User: A histidine sits on a helix at the site in question, on the GGDEF domain of the Pseudomonas aeruginosa cyclic di-GMP phosphodiesterase NbdA. The binder is an antibody Fv.

Target: KGLAVMFLDLDHFKRINDSLGHDSGDQLLKIVSERIRSVLRDSDVVARFAGDEFCVLADLTQDHEAHILSQRLMQKMKEPIALDGRTLVMTASVGVSLYPNDGEQCEELLKNAGLALHQSKACGRNNAQFFSR

Starting design: VH: QVQLVQSGAEVKKPGASVKVSCKASGYTFTGSDINWMRQAPGQGLEWMGWIIPKYDDPTYADKFQGRVTFTLDTSISTAYMELSRLRSDDTAVYYCARAEDDDEPPGNLAIWGQGTLVTVSS VL: DVVMTQSPLSLPVTLGQPASISCRSSQSLVNNSGYNSLHWYLQKPGQSPQLLIYEASNRFSGVPDRFSGSGSGTDFTLKISRVEAEDVGVYYCMQSLNGLLTFGQGTKLEIK

In silico complex, binder last:
Amino acid sequence: KGLAVMFLDLDHFKRINDSLGHDSGDQLLKIVSERIRSVLRDSDVVARFAGDEFCVLADLTQDHEAHILSQRLMQKMKEPIALDGRTLVMTASVGVSLYPNDGEQCEELLKNAGLALHQSKACGRNNAQFFSR
Amino acid sequence: QVQLVQSGAEVKKPGASVKVSCKASGYTFTGSDINWMRQAPGQGLEWMGWIIPKYDDPTYADKFQGRVTFTLDTSISTAYMELSRLRSDDTAVYYCARAEDDDEPPGNLAIWGQGTLVTVSS
Amino acid sequence: DVVMTQSPLSLPVTLGQPASISCRSSQSLVNNSGYNSLHWYLQKPGQSPQLLIYEASNRFSGVPDRFSGSGSGTDFTLKISRVEAEDVGVYYCMQSLNGLLTFGQGTKLEIK
């Protein structure tokens, strides 16, 4: 039985948030949280780490499920958001580490998912990267 | 004002090692990758690699793999580059650089240290 | 490995005249978001490099509007509409596709 650890980061969130009115940034993050949950099963976990960064823990029965989930998350984030009389379109970058191949300890899995997220951003954002040594 | 201040010039013999420091001031150290470049006399710029401060995770350009080590001391906001088994063709000015903002794409190197001349001679 | 080629390598220019520097990459520099991962730097005599243009065409803050960048994919150009004495130095293009950086050889701009 496997586990995927995913970090999801909203592309260019600071720039988008600076263009919004007072409480609108918090509403945007709530909408994003709801979208992430809508893609997840009841057994999966999502937590917000800092600002626009989310961590997802998902149980896997087959290796390819993590790729499918990461694609679903990214596609869901692309759906337009109506907020403050505007239509916002944004993308997300995703980093993935897989238990046990990418680590057996929580700290290692989180670090490796973070490194994969960093690589996603280095490749131009709006993509998912799986950790590789 | 954000600045990167590097250690002073060094003279080394072939086979020795050199450790160049790069101290950040005027902002939070851990937000952006620290890049290292060098420039031999009369030559162009050459990228040596980077380090991700959040994860203390270096990436080295192929040419320098095995001879260079990047490290951090976050308590004093300082990055280090150590180059070992020095040769005369390692004589160069060594630079650290980073982006102005931690959300900038790679290659937006707006902030550069002043450079550190390392001379390798017998 | 991405190879970056600049031309010319030496560029003598009469003060007040335009200058143009070409940069070619061995592969497309368009990233996953559709932006060109190509940047231009100026290194004035005795100084550290300074960023001029990022992502092919965006002037960095404080850079005079006589500097402009253009191009896409594999072919890029830096133009200076009217060269001033302070523009003397070595110009580098640099690619950052996939987070690995490569500089061109440099173009030394001098006033005739």

How should I read the results?

Advisor: All structures and binding effects here are computed, not measured. Numbering is sequential along each chain. Binder residues carry VH or VL, and the others belong to the target.

User: What does VH K54R do?

Advisor: VH K54, in CDR-H2, forms a salt bridge with target E53. Computed binding stays about level, so the starting design stands. Arginine makes the same bridge, suggesting that either positive side chain serves.

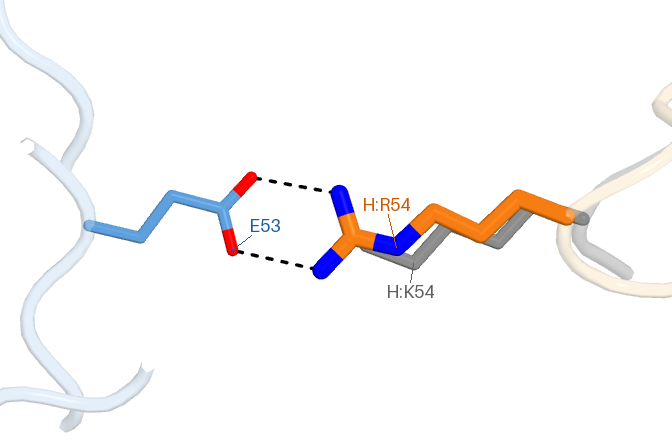
VH K54R beside target E53, with the old side chain gray, the new one orange and target residues blue. Dashes in these pictures mark polar contacts in a single prediction; the text counts only contacts that most of the models share.

User: And VL S33Q?

Advisor: This CDR-L1 serine hydrogen-bonds to the backbone of target G124. The design is predicted to bind worse and is dropped. Glutamine reaches D11, H12 and T91 instead, while backbone hydrogen bonds to C123 and R125 disappear elsewhere. The longer side chain probably unsettles the fit against that target loop.

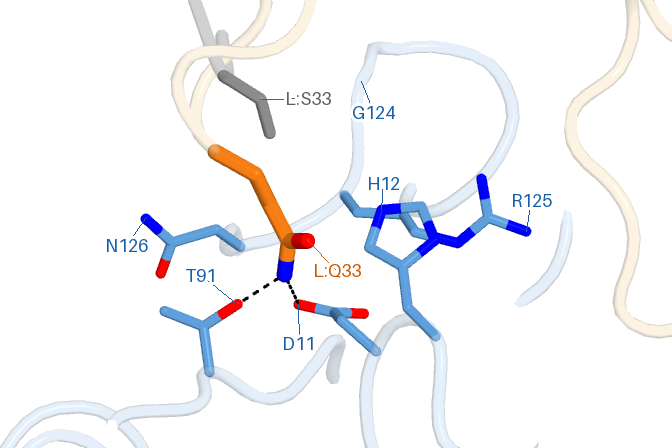
VL S33Q with target D11, H12, T91 and G124 to N126.

User: What about VH W50I?

Advisor: The CDR-H2 tryptophan rests against the site's histidine, H118. The substitution is predicted to be harmless, though without a gain it is not kept. Isoleucine has no steady target contact, so the large ring seems dispensable.

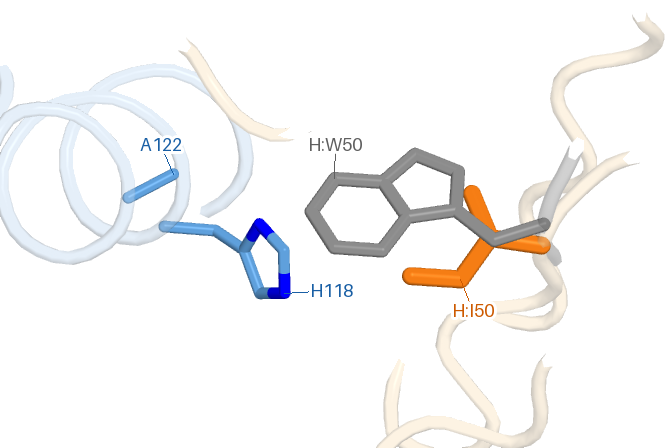
VH W50I near target H118 and A122.

User: How does VH D33N + VH Y55V fare?

Advisor: VH D33, in CDR-H1, touches and hydrogen-bonds to H118, while VH Y55, in CDR-H2, lies across K111, G114 and L115. Computed binding goes down sharply, and the pair is discarded. No reliable pose emerges, so there are no new contacts to read. The hold on the helix may be lost, but neither substitution can be blamed separately.

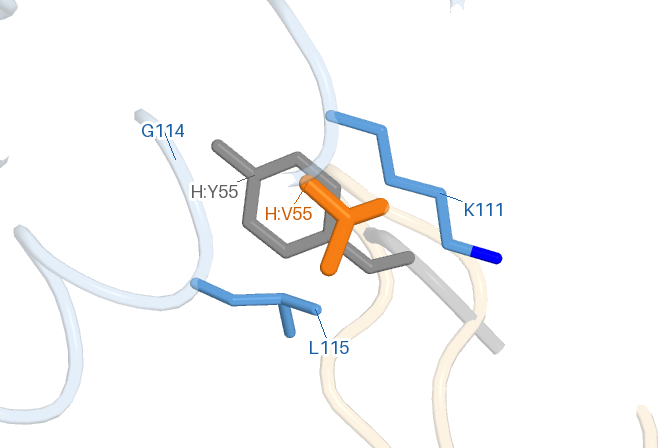
VH Y55V with target K111, G114 and L115.

User: What happens with VL F60A?

Advisor: This CDR-L2 phenylalanine makes no lasting contact with the target. Predicted binding is essentially unchanged, and the start remains the best design so far. Alanine makes none either, as fits a position outside the interface.

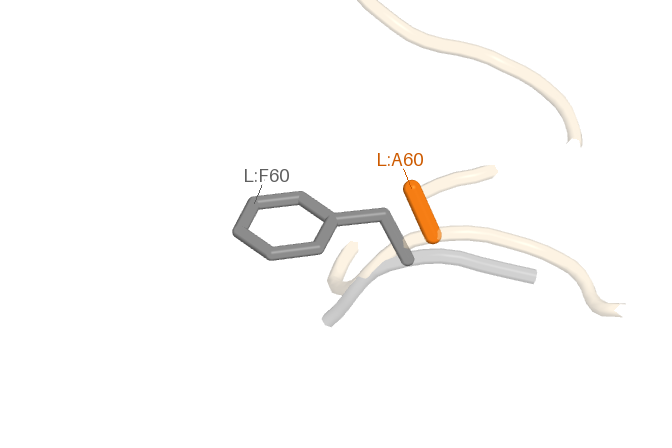
VL F60A, with no target residue near enough to draw.

User: And VH P106A + VL N32S?

Advisor: VH P106, in CDR-H3, touches A122. VL N32, in CDR-L1, sits against C123 and hydrogen-bonds to its backbone. The pair outperforms the start in silico and becomes the best design so far. Alanine still touches A122, while serine hydrogen-bonds to N127 and the backbones of C123 and R125. A small hydroxyl side chain may suit this loop, though this comparison cannot divide the credit.

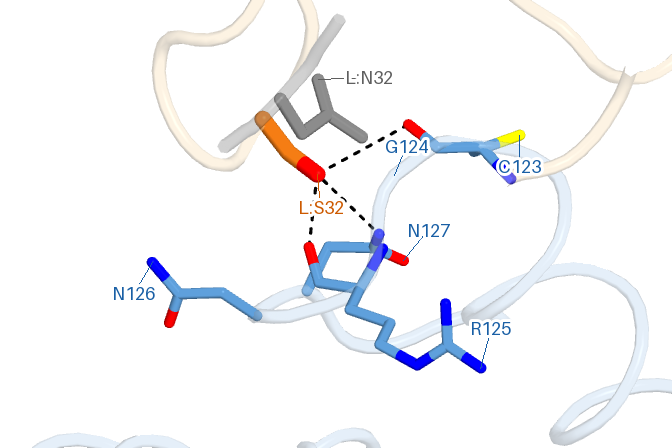
VL N32S against target C123 to N127.

User: What if VH A106P restores the proline?

Advisor: The alanine it replaces lies against A122. This design is expected to be a weaker binder, so alanine stays. Proline also meets A122, but VL S32 no longer rests on N127, and VL N98 loses a backbone hydrogen bond to Q119. Alanine therefore contributes in its own right, perhaps because a less constrained backbone lets neighboring loops settle.

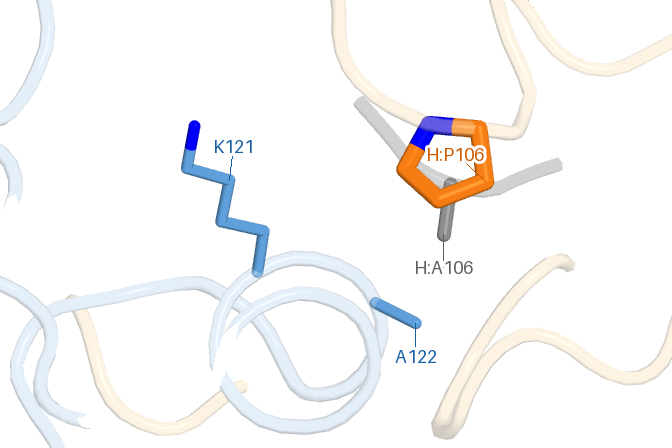
VH A106P beside target K121 and A122.

User: What does VH D57Y change?

Advisor: This CDR-H2 aspartate leans on L115 in the target helix. Computed binding goes up, and the substitution is carried forward. Tyrosine touches the same leucine, and an aromatic ring is probably a better partner for that nonpolar side chain than a carboxylate, which is costly to shield from water.

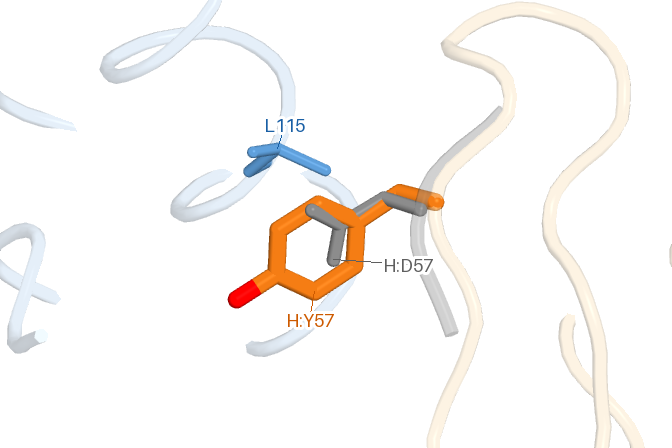
VH D57Y beside target L115.

User: How about VH Y57F?

Advisor: That removes only the hydroxyl from the ring on L115. The design underperforms slightly in silico, so tyrosine is retained. Phenylalanine keeps the leucine contact, and a salt bridge from VH K54 to E53 appears. The contacts do not explain the small preference for tyrosine.

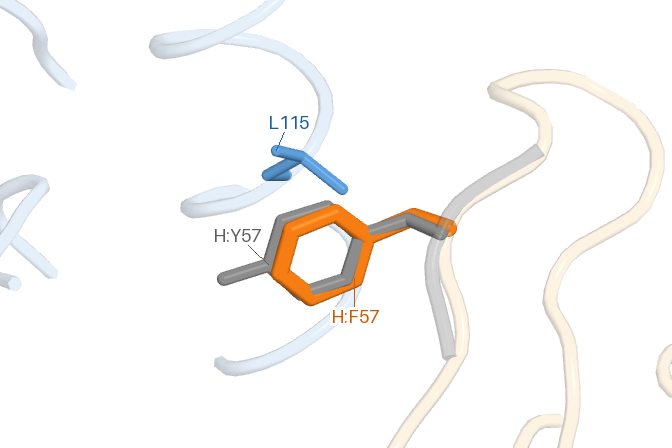
VH Y57F beside target L115.

User: And VL S32T?

Advisor: The serine hydrogen-bonds to N127 and the backbones of C123 and R125. The substitution is predicted to be slightly helpful and joins the best design so far. Threonine preserves those bonds, adds one to the G124 backbone and nestles against C123 and G124. The VH K54 bridge to E53 also appears. The extra methyl group plausibly fills a little space without sacrificing the hydroxyl.

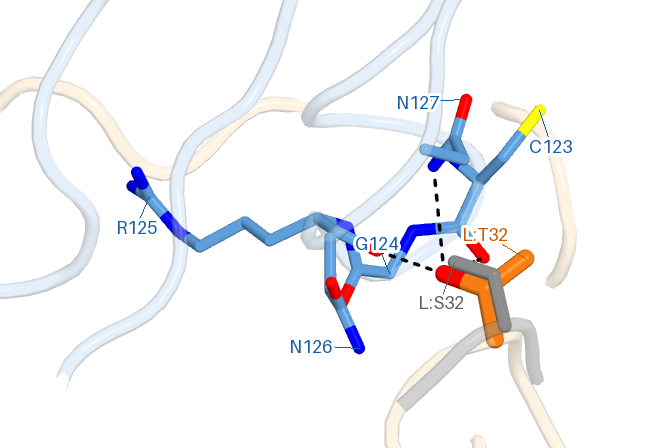
VL S32T against target C123 to N127.

User: What comes of VH E104D + VL T32Q?

Advisor: VH E104, in CDR-H3, forms a salt bridge with R125, and VL T32 hydrogen-bonds along the same target loop. Computed binding goes down, and neither substitution is kept. The shorter aspartate only grazes R125, although VH D103 picks up a bridge to it. Glutamine still lies against the loop, but of the hydrogen bonds only the backbone one with C123 survives. Either loss could be responsible.

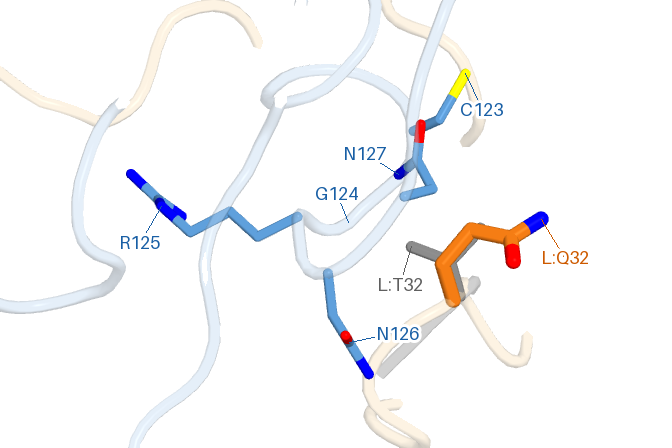
VL T32Q against target C123 to N127.

User: And VH Y57F + VL T32N?

Advisor: The tyrosine covers L115, and the threonine bonds to C123, G124, R125 and N127. This design is predicted to bind worse and is set aside. Phenylalanine stays on L115, whereas asparagine hydrogen-bonds only to C123. Since VH Y57F alone carries just a slight predicted cost, the thinner loop network probably adds to the decline.

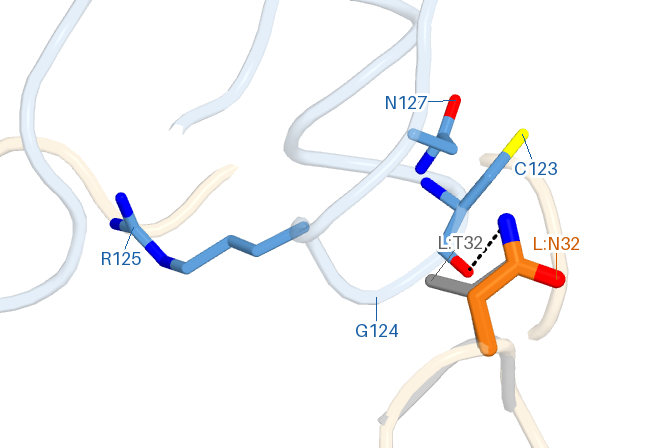
VL T32N with target C123, G124, R125 and N127.

User: What does VH W50M do?

Advisor: The tryptophan still rests against H118. With methionine, the design is expected to be a slightly stronger binder and becomes the best design so far. Methionine hardly reaches H118, but VH D33 now presses against that histidine. Less bulk may give the aspartate room, although the earlier neutral result for isoleucine suggests that shrinking the side chain is not enough.

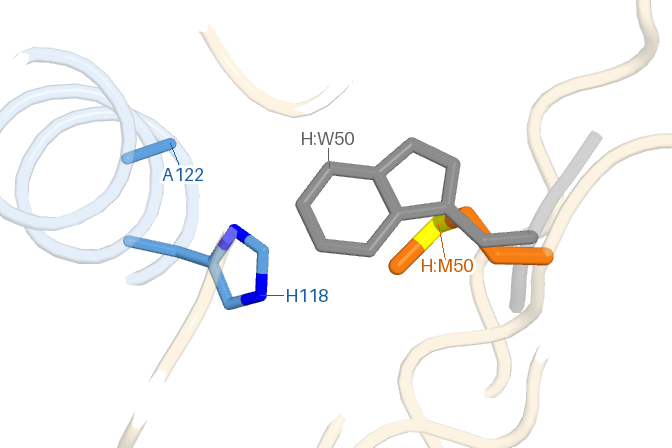
VH W50M near target H118 and A122.

User: And VL N31W?

Advisor: This CDR-L1 asparagine sits against G124. The substitution is predicted to be very harmful and is rejected. Tryptophan touches C123 and G124 and hydrogen-bonds to the C123 backbone, but VH Y55 loses its backbone hydrogen bond to K111, and VH D103 no longer rests on K121. The bulky ring may shift the whole Fv, gaining local contacts at the expense of distant ones.

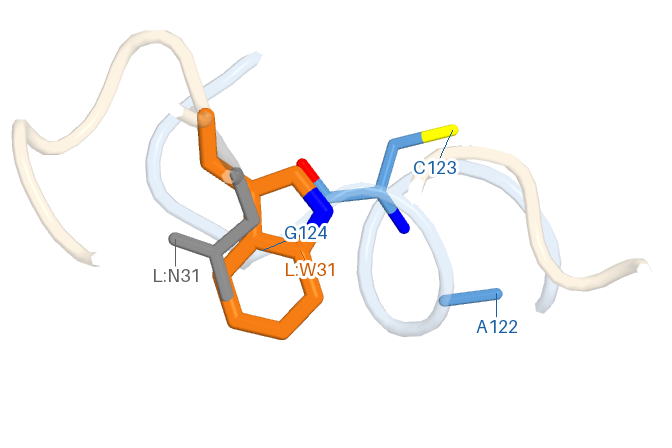
VL N31W with target A122, C123 and G124.

User: Which design is best overall?

Advisor: The one carrying VH W50M + VH D57Y + VH P106A + VL N32T. It is predicted to bind far better than the start, and its interface is modelled with confidence.

Final design: VH: QVQLVQSGAEVKKPGASVKVSCKASGYTFTGSDINWMRQAPGQGLEWMGMIIPKYDYPTYADKFQGRVTFTLDTSISTAYMELSRLRSDDTAVYYCARAEDDDEPAGNLAIWGQGTLVTVSS VL: DVVMTQSPLSLPVTLGQPASISCRSSQSLVNTSGYNSLHWYLQKPGQSPQLLIYEASNRFSGVPDRFSGSGSGTDFTLKISRVEAEDVGVYYCMQSLNGLLTFGQGTKLEIK

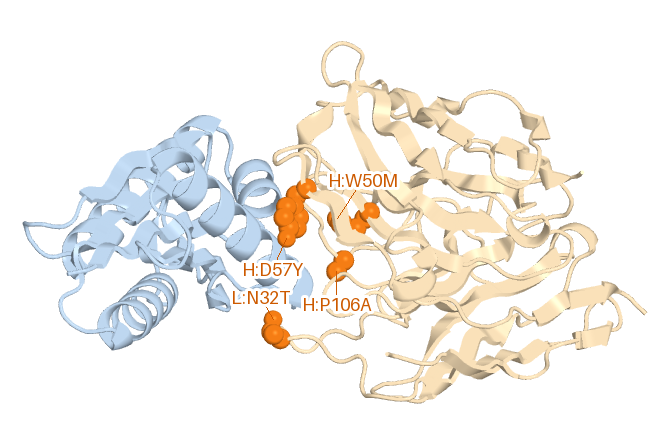
The whole final complex, with the target pale blue, the binder pale orange and side chains that differ from the start as orange spheres.

User: What does this target want from a binder?

Advisor: The predictions favor a hold on both the helix and the loop after it. On the helix, they favor an aromatic ring at VH 57 against L115, with tyrosine slightly ahead of phenylalanine. VH Y55 covers K111, G114 and L115, while VH D33 and VH I52 meet H118. VH 50 needs no large ring, and methionine has a small edge.

In CDR-H3, alanine is favored over proline at VH 106, against A122. VH P105 touches H118, K121 and A122, and the acidic VH D103 and VH E104 pair with K121 and R125 respectively, although none of these three is tested alone.

Along the loop from G124 to N127 and the adjoining C123, the predictions favor compact polar side chains, especially threonine at VL 32 and serine at VL 33, which hydrogen-bond to the target backbone. They argue against tryptophan at VL 31, glutamine at VL 33, replacing VH D33 and VH Y55 together, and probably amide side chains at VL 32.